# Nanobody design against a HigA family antidote protein

The target is a HigA family addiction module antidote protein from Enterobacterales, the antitoxin of a toxin-antitoxin pair. Its site combines an N-terminal loop with a hydrophobic helical surface bordered by charged residues.

Target sequence: MRQFKISHPGEIIARDLEDMGISGRRFALNIGVTPATVSRFLAGKTALTPAMAIRIAAALGSTPEFWLRLQSAYDLRQLENRIDTSQIALYGEQGDMQAVTSEH

Starting nanobody (VHH): QLQLVETGGGLVKPGGSLRLSCVVSGFNLNSYWMAWVRQAPGKELEWVSSIFAAIGAIYYEDSVKGRFTISTDNAKNTLYLQMSSLKPEDTAVYYCARGRPGDNPKGLTFAHWGQGTQVTVSS

Structure prediction before any mutation:
Amino acid sequence: MRQFKISHPGEIIARDLEDMGISGRRFALNIGVTPATVSRFLAGKTALTPAMAIRIAAALGSTPEFWLRLQSAYDLRQLENRIDTSQIALYGEQGDMQAVTSEH
Amino acid sequence: QLQLVETGGGLVKPGGSLRLSCVVSGFNLNSYWMAWVRQAPGKELEWVSSIFAAIGAIYYEDSVKGRFTISTDNAKNTLYLQMSSLKPEDTAVYYCARGRPGDNPKGLTFAHWGQGTQVTVSS
Repeated sequence: MRQFKISHPGEIIARDLEDMGISGRRFALNIGVTPATVSRFLAGKTALTPAMAIRIAAALGSTPEFWLRLQSAYDLRQLENRIDTSQIALYGEQGDMQAVTSEH
Repeated sequence: QLQLVETGGGLVKPGGSLRLSCVVSGFNLNSYWMAWVRQAPGKELEWVSSIFAAIGAIYYEDSVKGRFTISTDNAKNTLYLQMSSLKPEDTAVYYCARGRPGDNPKGLTFAHWGQGTQVTVSS
């Protein structure tokens, strides 16, 4: 079984910049952040923040909301199978409002 | 290298169905806008549908909404267009295209295109 991989937004943008022939340093200067900040982001080492999404949308198009959706999709895929929700009760008419009592 | 190859076109009667495929190579399609664009004989290019699979974003041109379904199979690096309830006005060459995340998903300005596959809807 193969899971659908979702790339970090920084890695996606790095590919776009490479295709356009734009260096990370030139990109950093254009959007008004340090080259070190861009380098870490493009390598997928830091998350896309709302402030960064606004700057990126101005340079690369689309909307800040679109870019943040990419980050959210990436984050959810990274955590999807790491958080065990089997003990979390759903609230409402079908939710389990009583604690489960463990017995030997 | 980077390639987009469309297949699945053919002759079909009105009301019929076809499934178009676009096999891509040289990139993973879930991180790009993938689109179908068509050109009827003597007409301008017309955007049909787009998908950005990583976030599940899908758009359709109004005249195909409810009849066409765009989808991807990332394991096979393939984009699909399932067409049903076909009409004579759907007759066109259908192109697969790839756009950057920042591109207009409903635009015709995508930089990479396949060679196209002919769909003919005729009684």

Numbering is sequential along each chain and follows no antibody scheme. Initially, the binder's CDR1 lies near target Phe4 and Ile12, CDR2 covers target Phe66, Arg69 and Leu70, and CDR3 reaches target Asp16, Met20 and Trp67. All structures and binding effects here come from computation, not experiment. Every mutation is in the binder, and each variant is built on and compared with the baseline, the best design so far.

Variant 1. Ser31Phe/Ala53Phe/Pro101Leu changes all three CDRs. Ser31 rests on target Ile12, Ala53 grazes target Phe4, and Pro101 sits against target Ile12, Phe66 and Trp67. The variant comes out far behind in the prediction. Phe31 adds target Phe4 and Ile6, Phe53 finds no lasting partner, and Leu101 gains target Ile13 and Asp16 but loses Phe66. The extra bulk may fit poorly, though no single mutation can be blamed.

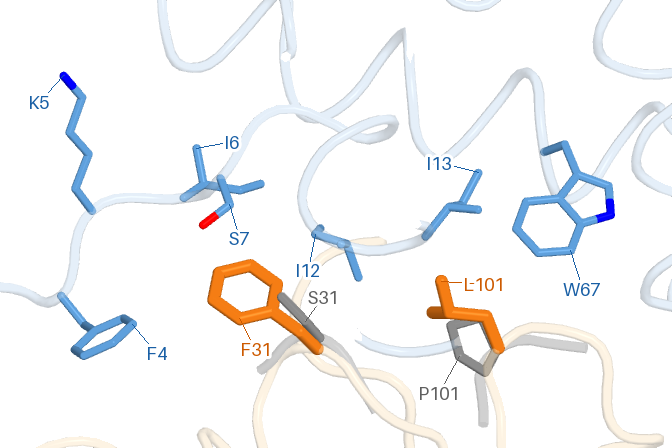
Pro101Leu and Ser31Phe, with old side chains gray, new ones orange, and target residues including Phe4, Ile6, Ile12 and Trp67 blue. In every panel, a dashed line is a polar contact in that particular model; some don't hold up in repeat predictions, and the text doesn't count them.

Variant 2. Gly102His replaces a CDR3 glycine whose backbone hydrogen-bonds to that of target Ser62. It ranks lower. His102 instead hydrogen-bonds to target Asp16 and touches Met20 and Leu60, while binder Arg100 loses its packing against that aspartate. A rigid ring here may disturb the neighboring loop residues.

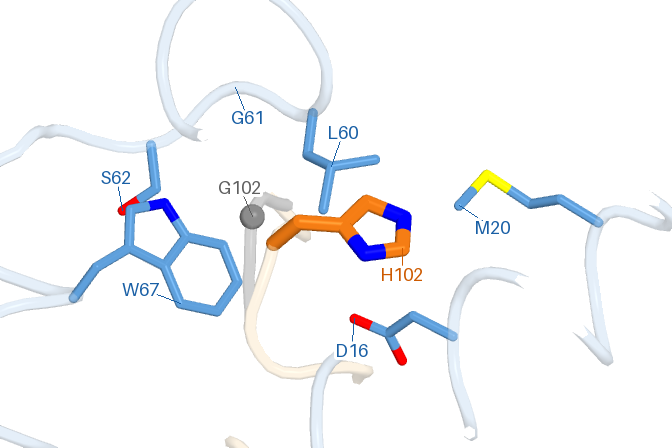
Gly102His with target Asp16, Met20, Leu60 and Ser62.

Variant 3. Asn30Val/Arg98Asp/Arg100Asn alters CDR1 and CDR3. Asn30 touches target Phe4 and hydrogen-bonds to the target Lys5 backbone, Arg98 brushes target Asp19, and Arg100 lies along target Asp16 and Met20. The prediction puts this variant far behind, and it has no reliable placement on the target. Making CDR3 more negative beside the target's aspartates is one plausible cause.

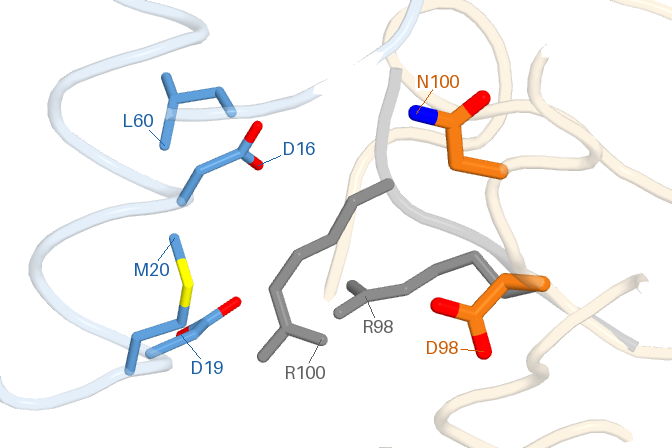
Arg100Asn and Arg98Asp, laid onto the earlier design's pose, with target Asp16, Asp19 and Met20.

Variant 4. Ala54Val enlarges a CDR2 residue in faint contact with target Ile6 and Ala73. It ranks higher and becomes the baseline. Val54 still only skims those residues, along with target Leu70. Elsewhere, hydrogen bonds appear from binder Tyr32 to target Asp19 and from binder Arg100 to the target Leu60 backbone. Valine may fill this hydrophobic edge better, but its own contacts explain little.

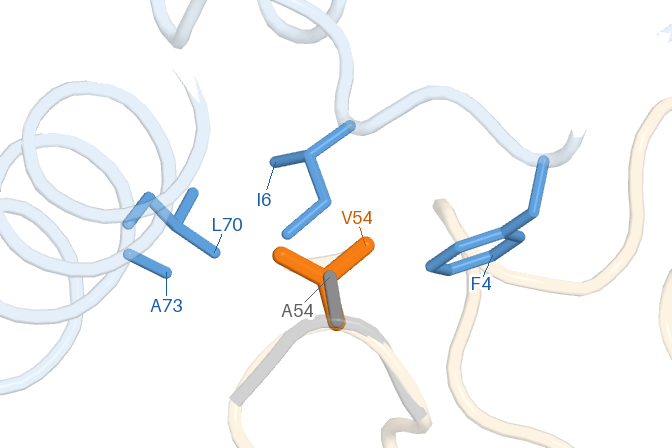
Ala54Val with target Phe4, Ile6, Leu70 and Ala73.

Variant 5. Phe52Ala removes the CDR2 ring that leans on target Phe66 and Leu70. The result ranks far lower, and its binding position is uncertain. A methyl group probably cannot cover the hydrophobic patch that the ring buries.

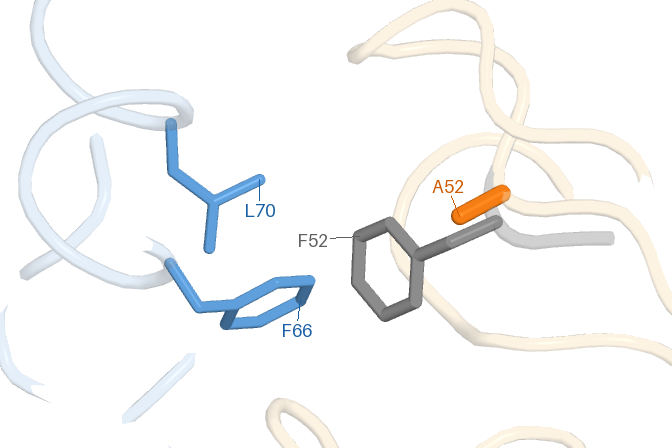
Phe52Ala with target Phe66 and Leu70.

Variant 6. Asn30Tyr/Ile55Phe/Pro101Arg puts a larger residue in each CDR. Asn30 contacts target Phe4 and Lys5, Ile55 lies against target Phe66, Arg69 and Leu70, and Pro101 meets target Ile12, Phe66 and Trp67. This combination comes out far behind in the prediction, with no dependable pose. Burying a charge at position 101 could be costly, though the two new rings may also interfere.

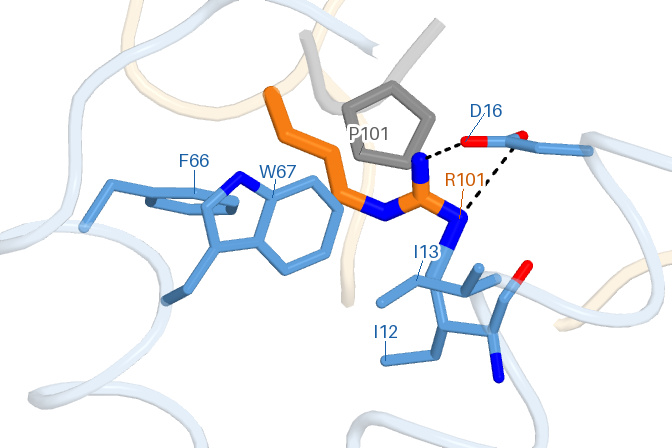
Pro101Arg with target Ile12, Asp16, Phe66 and Trp67.

Variant 7. Gly102Phe places an aromatic ring where the binder backbone pairs with target Ser62. It ranks far lower and cannot be docked with confidence. As with histidine, the loop seems to accommodate a stiff ring poorly, at least next to Pro101.

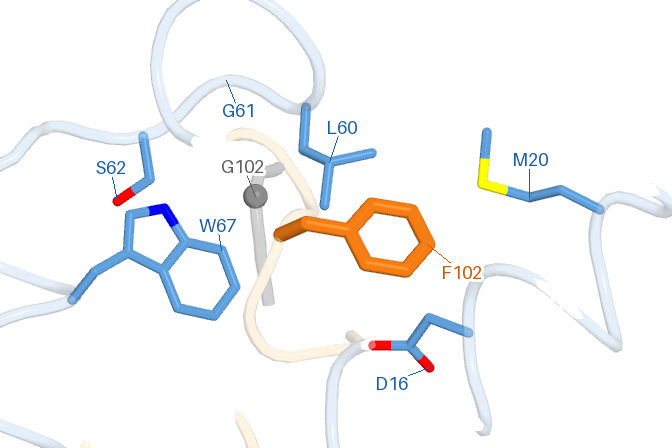
Gly102Phe with target Asp16, Met20, Leu60 and Ser62.

Variant 8. Pro101Ile changes only the proline nestled against target Ile12, Phe66 and Trp67. The variant falls far behind in the prediction, and no clear binding mode emerges. Hydrophobicity alone appears insufficient: the branched side chain may be too large for the space or may reshape CDR3.

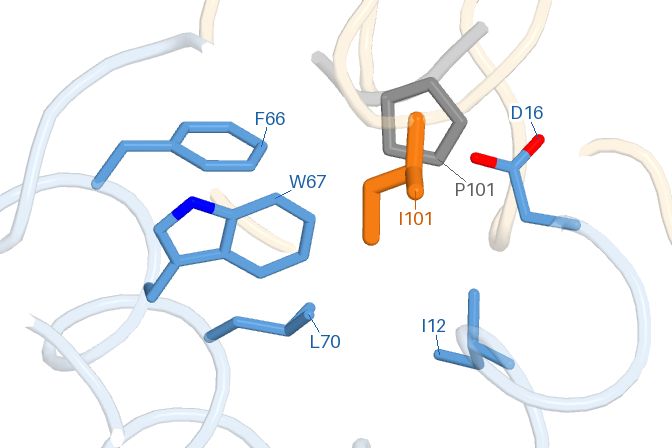
Pro101Ile with target Ile12, Phe66 and Trp67.

Variant 9. Phe52Tyr/Pro101Leu/Gly102Lys alters the ring on target Phe66 and Leu70, the proline on target Ile12, Phe66 and Trp67, and the glycine bonded to target Ser62. It ranks far lower, with its placement unresolved. Crowding at position 101 would fit the earlier results, but the three effects cannot be separated.

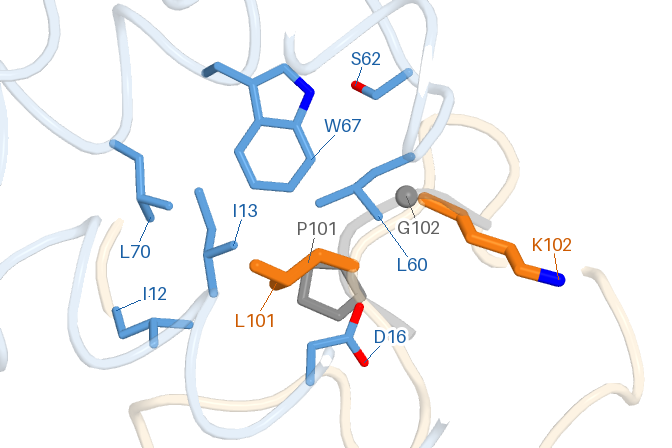
Pro101Leu and Gly102Lys with target Ile12, Asp16, Ser62 and Trp67.

Variant 10. Tyr32His shortens the CDR1 side chain that hydrogen-bonds to target Asp19. In the prediction it comes out far behind. His32 holds no stable contact, and binder Arg100 loses both a salt bridge with target Asp16 and its hydrogen bond to target Leu60. Tyrosine may therefore both reach the target and help position CDR3.

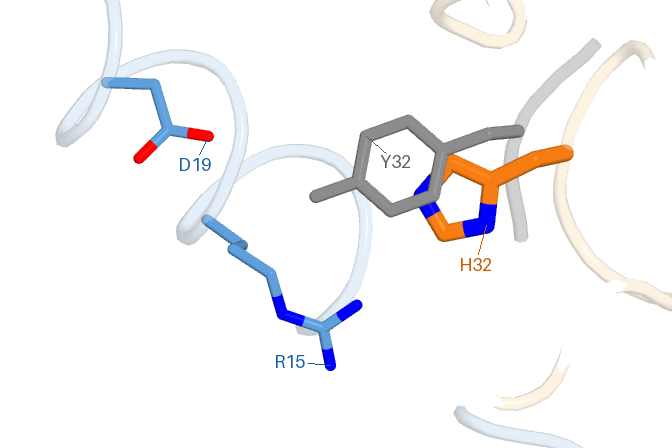
Tyr32His with target Arg15 and Asp19.

Variant 11. Asn30Gly removes the side chain that touches target Phe4 and hydrogen-bonds to the target Lys5 backbone. It ranks higher, and Gly30 joins Val54 in the baseline. Gly30 hardly meets the target, but binder Leu29 now settles on target Phe4 and binder Ser31 hydrogen-bonds to target Arg15. The bond from binder Tyr32 to target Asp19 disappears, as do the salt bridges of binder Arg98 and Arg100. Glycine's backbone freedom probably lets CDR1 reseat well enough to offset these losses.

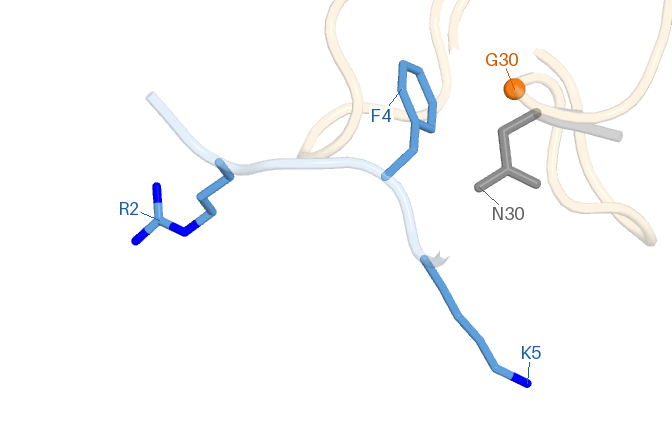
Asn30Gly with target Arg2, Phe4 and Lys5.

Variant 12. Ala57Leu/Pro101Ala/Gly102Arg changes CDR2 and CDR3. Ala57 just reaches target Arg69, Pro101 rests on target Phe66 and Trp67, and Gly102 pairs with target Ser62. The variant comes out ahead in the prediction, and all three mutations enter the baseline. Leu57 covers target Phe66 and Arg69, Ala101 keeps both aromatic contacts, and the backbones of Ala101 and Arg102 hydrogen-bond to target Asp16. Arg102 also stretches across target Met20, Leu60 and Trp67, bonding to the Leu60 backbone. Unlike proline, alanine has a backbone NH to offer an aspartate, which may help, although no mutation is isolated here.

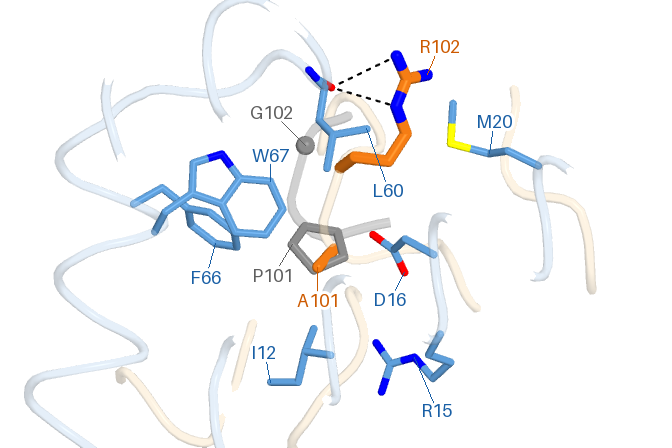
Pro101Ala and Gly102Arg with target Asp16, Met20, Leu60, Phe66 and Trp67.

Variant 13. Gly30Asn/Ala101Pro/Arg102Gly restores three starting residues. Gly30 grazes target Phe4, while Ala101 and Arg102 both engage target Asp16 and Trp67. The variant ranks far lower. Asn30 regains target Phe4, Pro101 target Ile12, and Gly102 target Ser62, but the backbone bonds to target Asp16 vanish. Binder Leu29 and Ser31 also release target Phe4 and Arg15, respectively. Leu57 is still present, so it seems unable to sustain the gain without the CDR1 and CDR3 changes.

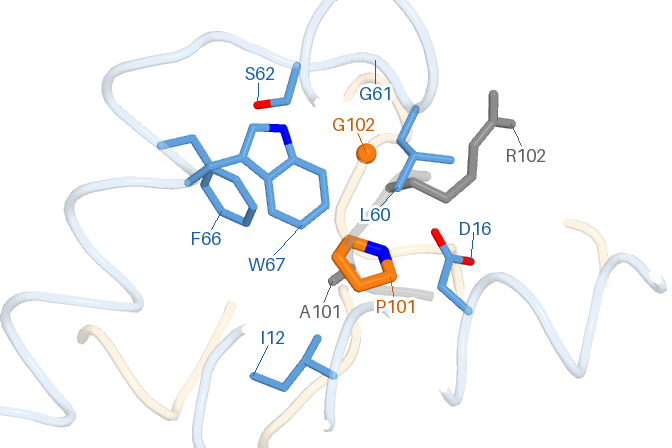
Ala101Pro and Arg102Gly with target Ile12, Asp16, Ser62 and Trp67.

Variant 14. Leu29Phe/Val54Leu/Arg102Ser replaces the leucine on target Phe4, the valine now seated on target Ile6, and the arginine spanning target Asp16, Met20, Leu60 and Trp67. It ranks about level with the baseline, which is kept. Phe29 makes only light contact, Leu54 reaches both target Phe4 and Ile6, and Ser102 hydrogen-bonds to target Asp16. The changes may each be neutral or may offset one another.

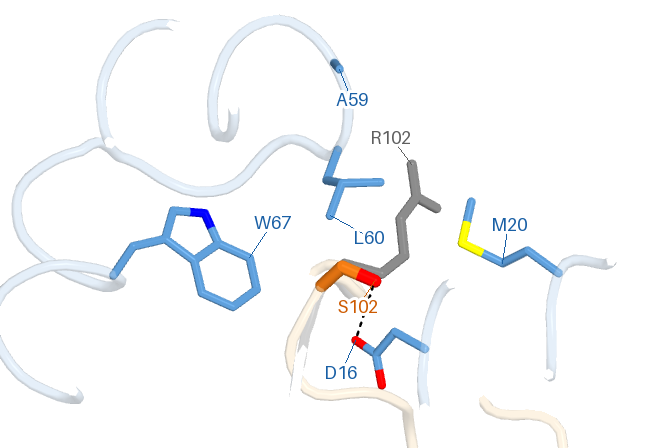
Arg102Ser with target Asp16, Met20, Leu60 and Trp67.

Variant 15. Arg102Ser alone shortens the side chain lying over target Asp16, Met20, Leu60 and Trp67. The prediction is essentially unchanged, and the baseline retains arginine. Ser102 keeps the backbone bond to target Asp16, adds another through its hydroxyl, and still touches target Leu60 and Trp67. Binder Arg100 takes over target Met20. This suggests that bonding to the aspartate matters more than length or charge at position 102.

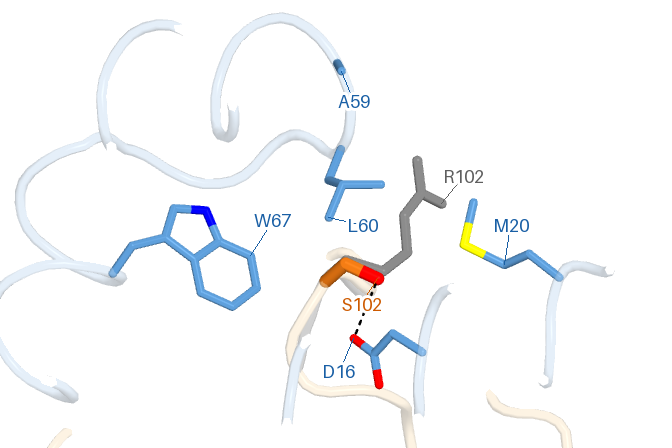
Arg102Ser with target Asp16, Met20, Ala59, Leu60 and Trp67.

Variant 16. Asn28Asp/Leu57Glu/Arg102Ser makes the binder more negative. Asn28 in CDR1 hydrogen-bonds to the target Lys5 backbone, Leu57 lies on target Phe66 and Arg69, and Arg102 covers the area around target Asp16. The variant comes out roughly even and is not carried forward. Asp28 loses the hydrogen bond, Glu57 forms a salt bridge with target Arg69, and Ser102 again bonds to target Asp16. The salt bridge may compensate for the lost contacts.

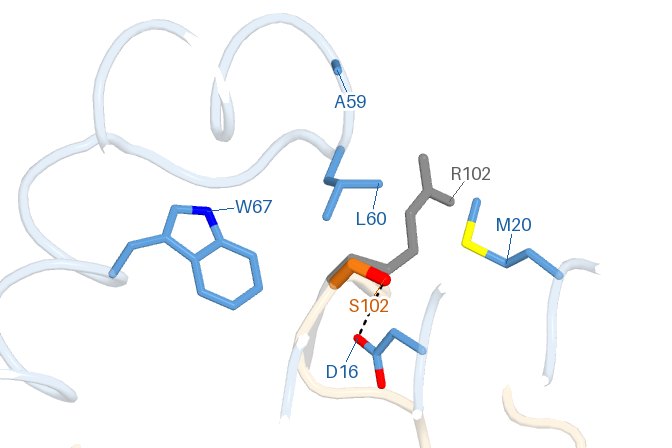
Arg102Ser beside target Asp16, Met20, Leu60 and Trp67.

Variant 17. Asn28Tyr/Phe52Val/Ala53Thr changes the asparagine bonded to target Lys5, the ring on target Phe66 and Leu70, and an alanine with no consistent contact. It ranks far lower, and the binder shifts on the target. Tyr28 leans on target Lys5, Val52 scarcely reaches the ring's former partners, and Thr53 stays unengaged. Binder Ser31 and Tyr32 move onto target Ile12, while binder Leu29 leaves target Phe4. Loss of Phe52 is a likely contributor, given variant 5.

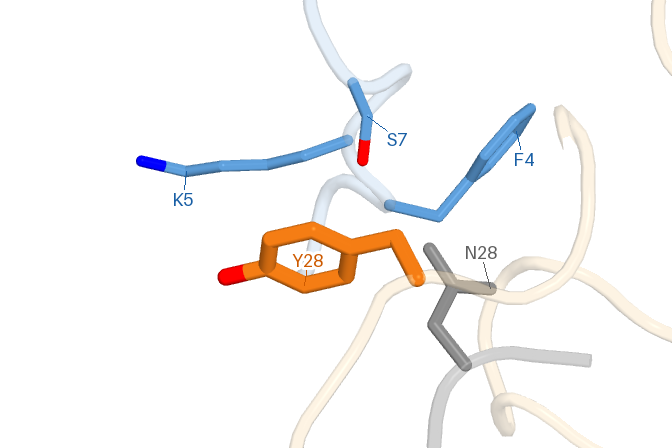
Asn28Tyr with target Phe4, Lys5 and Ser7.

The best design overall is variant 12, which carries Asn30Gly/Ala54Val/Ala57Leu/Pro101Ala/Gly102Arg. It ranks far higher than the starting nanobody, and its interface is predicted with confidence.

Final sequence: QLQLVETGGGLVKPGGSLRLSCVVSGFNLGSYWMAWVRQAPGKELEWVSSIFAVIGLIYYEDSVKGRFTISTDNAKNTLYLQMSSLKPEDTAVYYCARGRARDNPKGLTFAHWGQGTQVTVSS

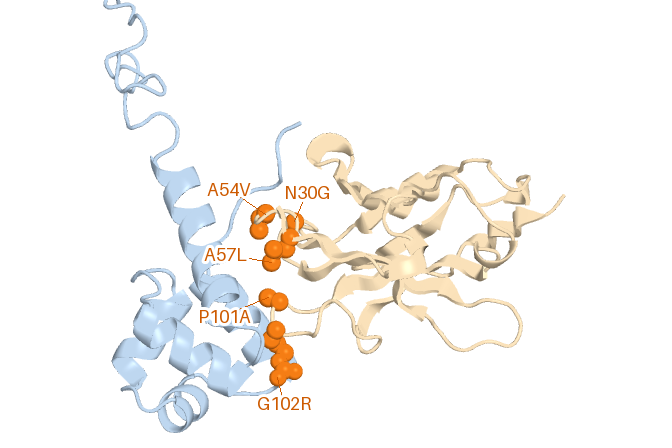
The whole final complex, with the target pale blue, the binder pale orange, and side chains that differ from the start as orange spheres.

The predictions favor a binder that covers target Phe66 and Leu70 with aromatic and aliphatic side chains, here Trp33, Phe52 and Ile55. Of these, only Phe52 is tested alone, and it appears to need its large ring. At the rim, valine is preferred to alanine at binder position 54, and position 57 seems to accept either leucine or glutamate beside target Arg69.

In CDR3, the favored arrangement has a small residue at 101 against target Phe66 and Trp67, with backbone hydrogen bonds from 101 and 102 to target Asp16. Alanine followed by arginine or serine provides this, and in the final design binder Arg100 pairs with target Asp19. In CDR1, the predictions favor glycine at 30 and tyrosine at 32, with Ser31 and Tyr32 engaging target Arg15. Binder Asn28, Leu29 and framework Asn74 hold the target's N-terminal loop.

The predictions argue against shrinking binder Phe52, exchanging Tyr32 for histidine, putting a bulky residue at 101, or placing a ring at 102 beside Pro101. Stripping positive charge from binder positions 98 and 100 also looks unfavorable, although that evidence comes only from a combined variant.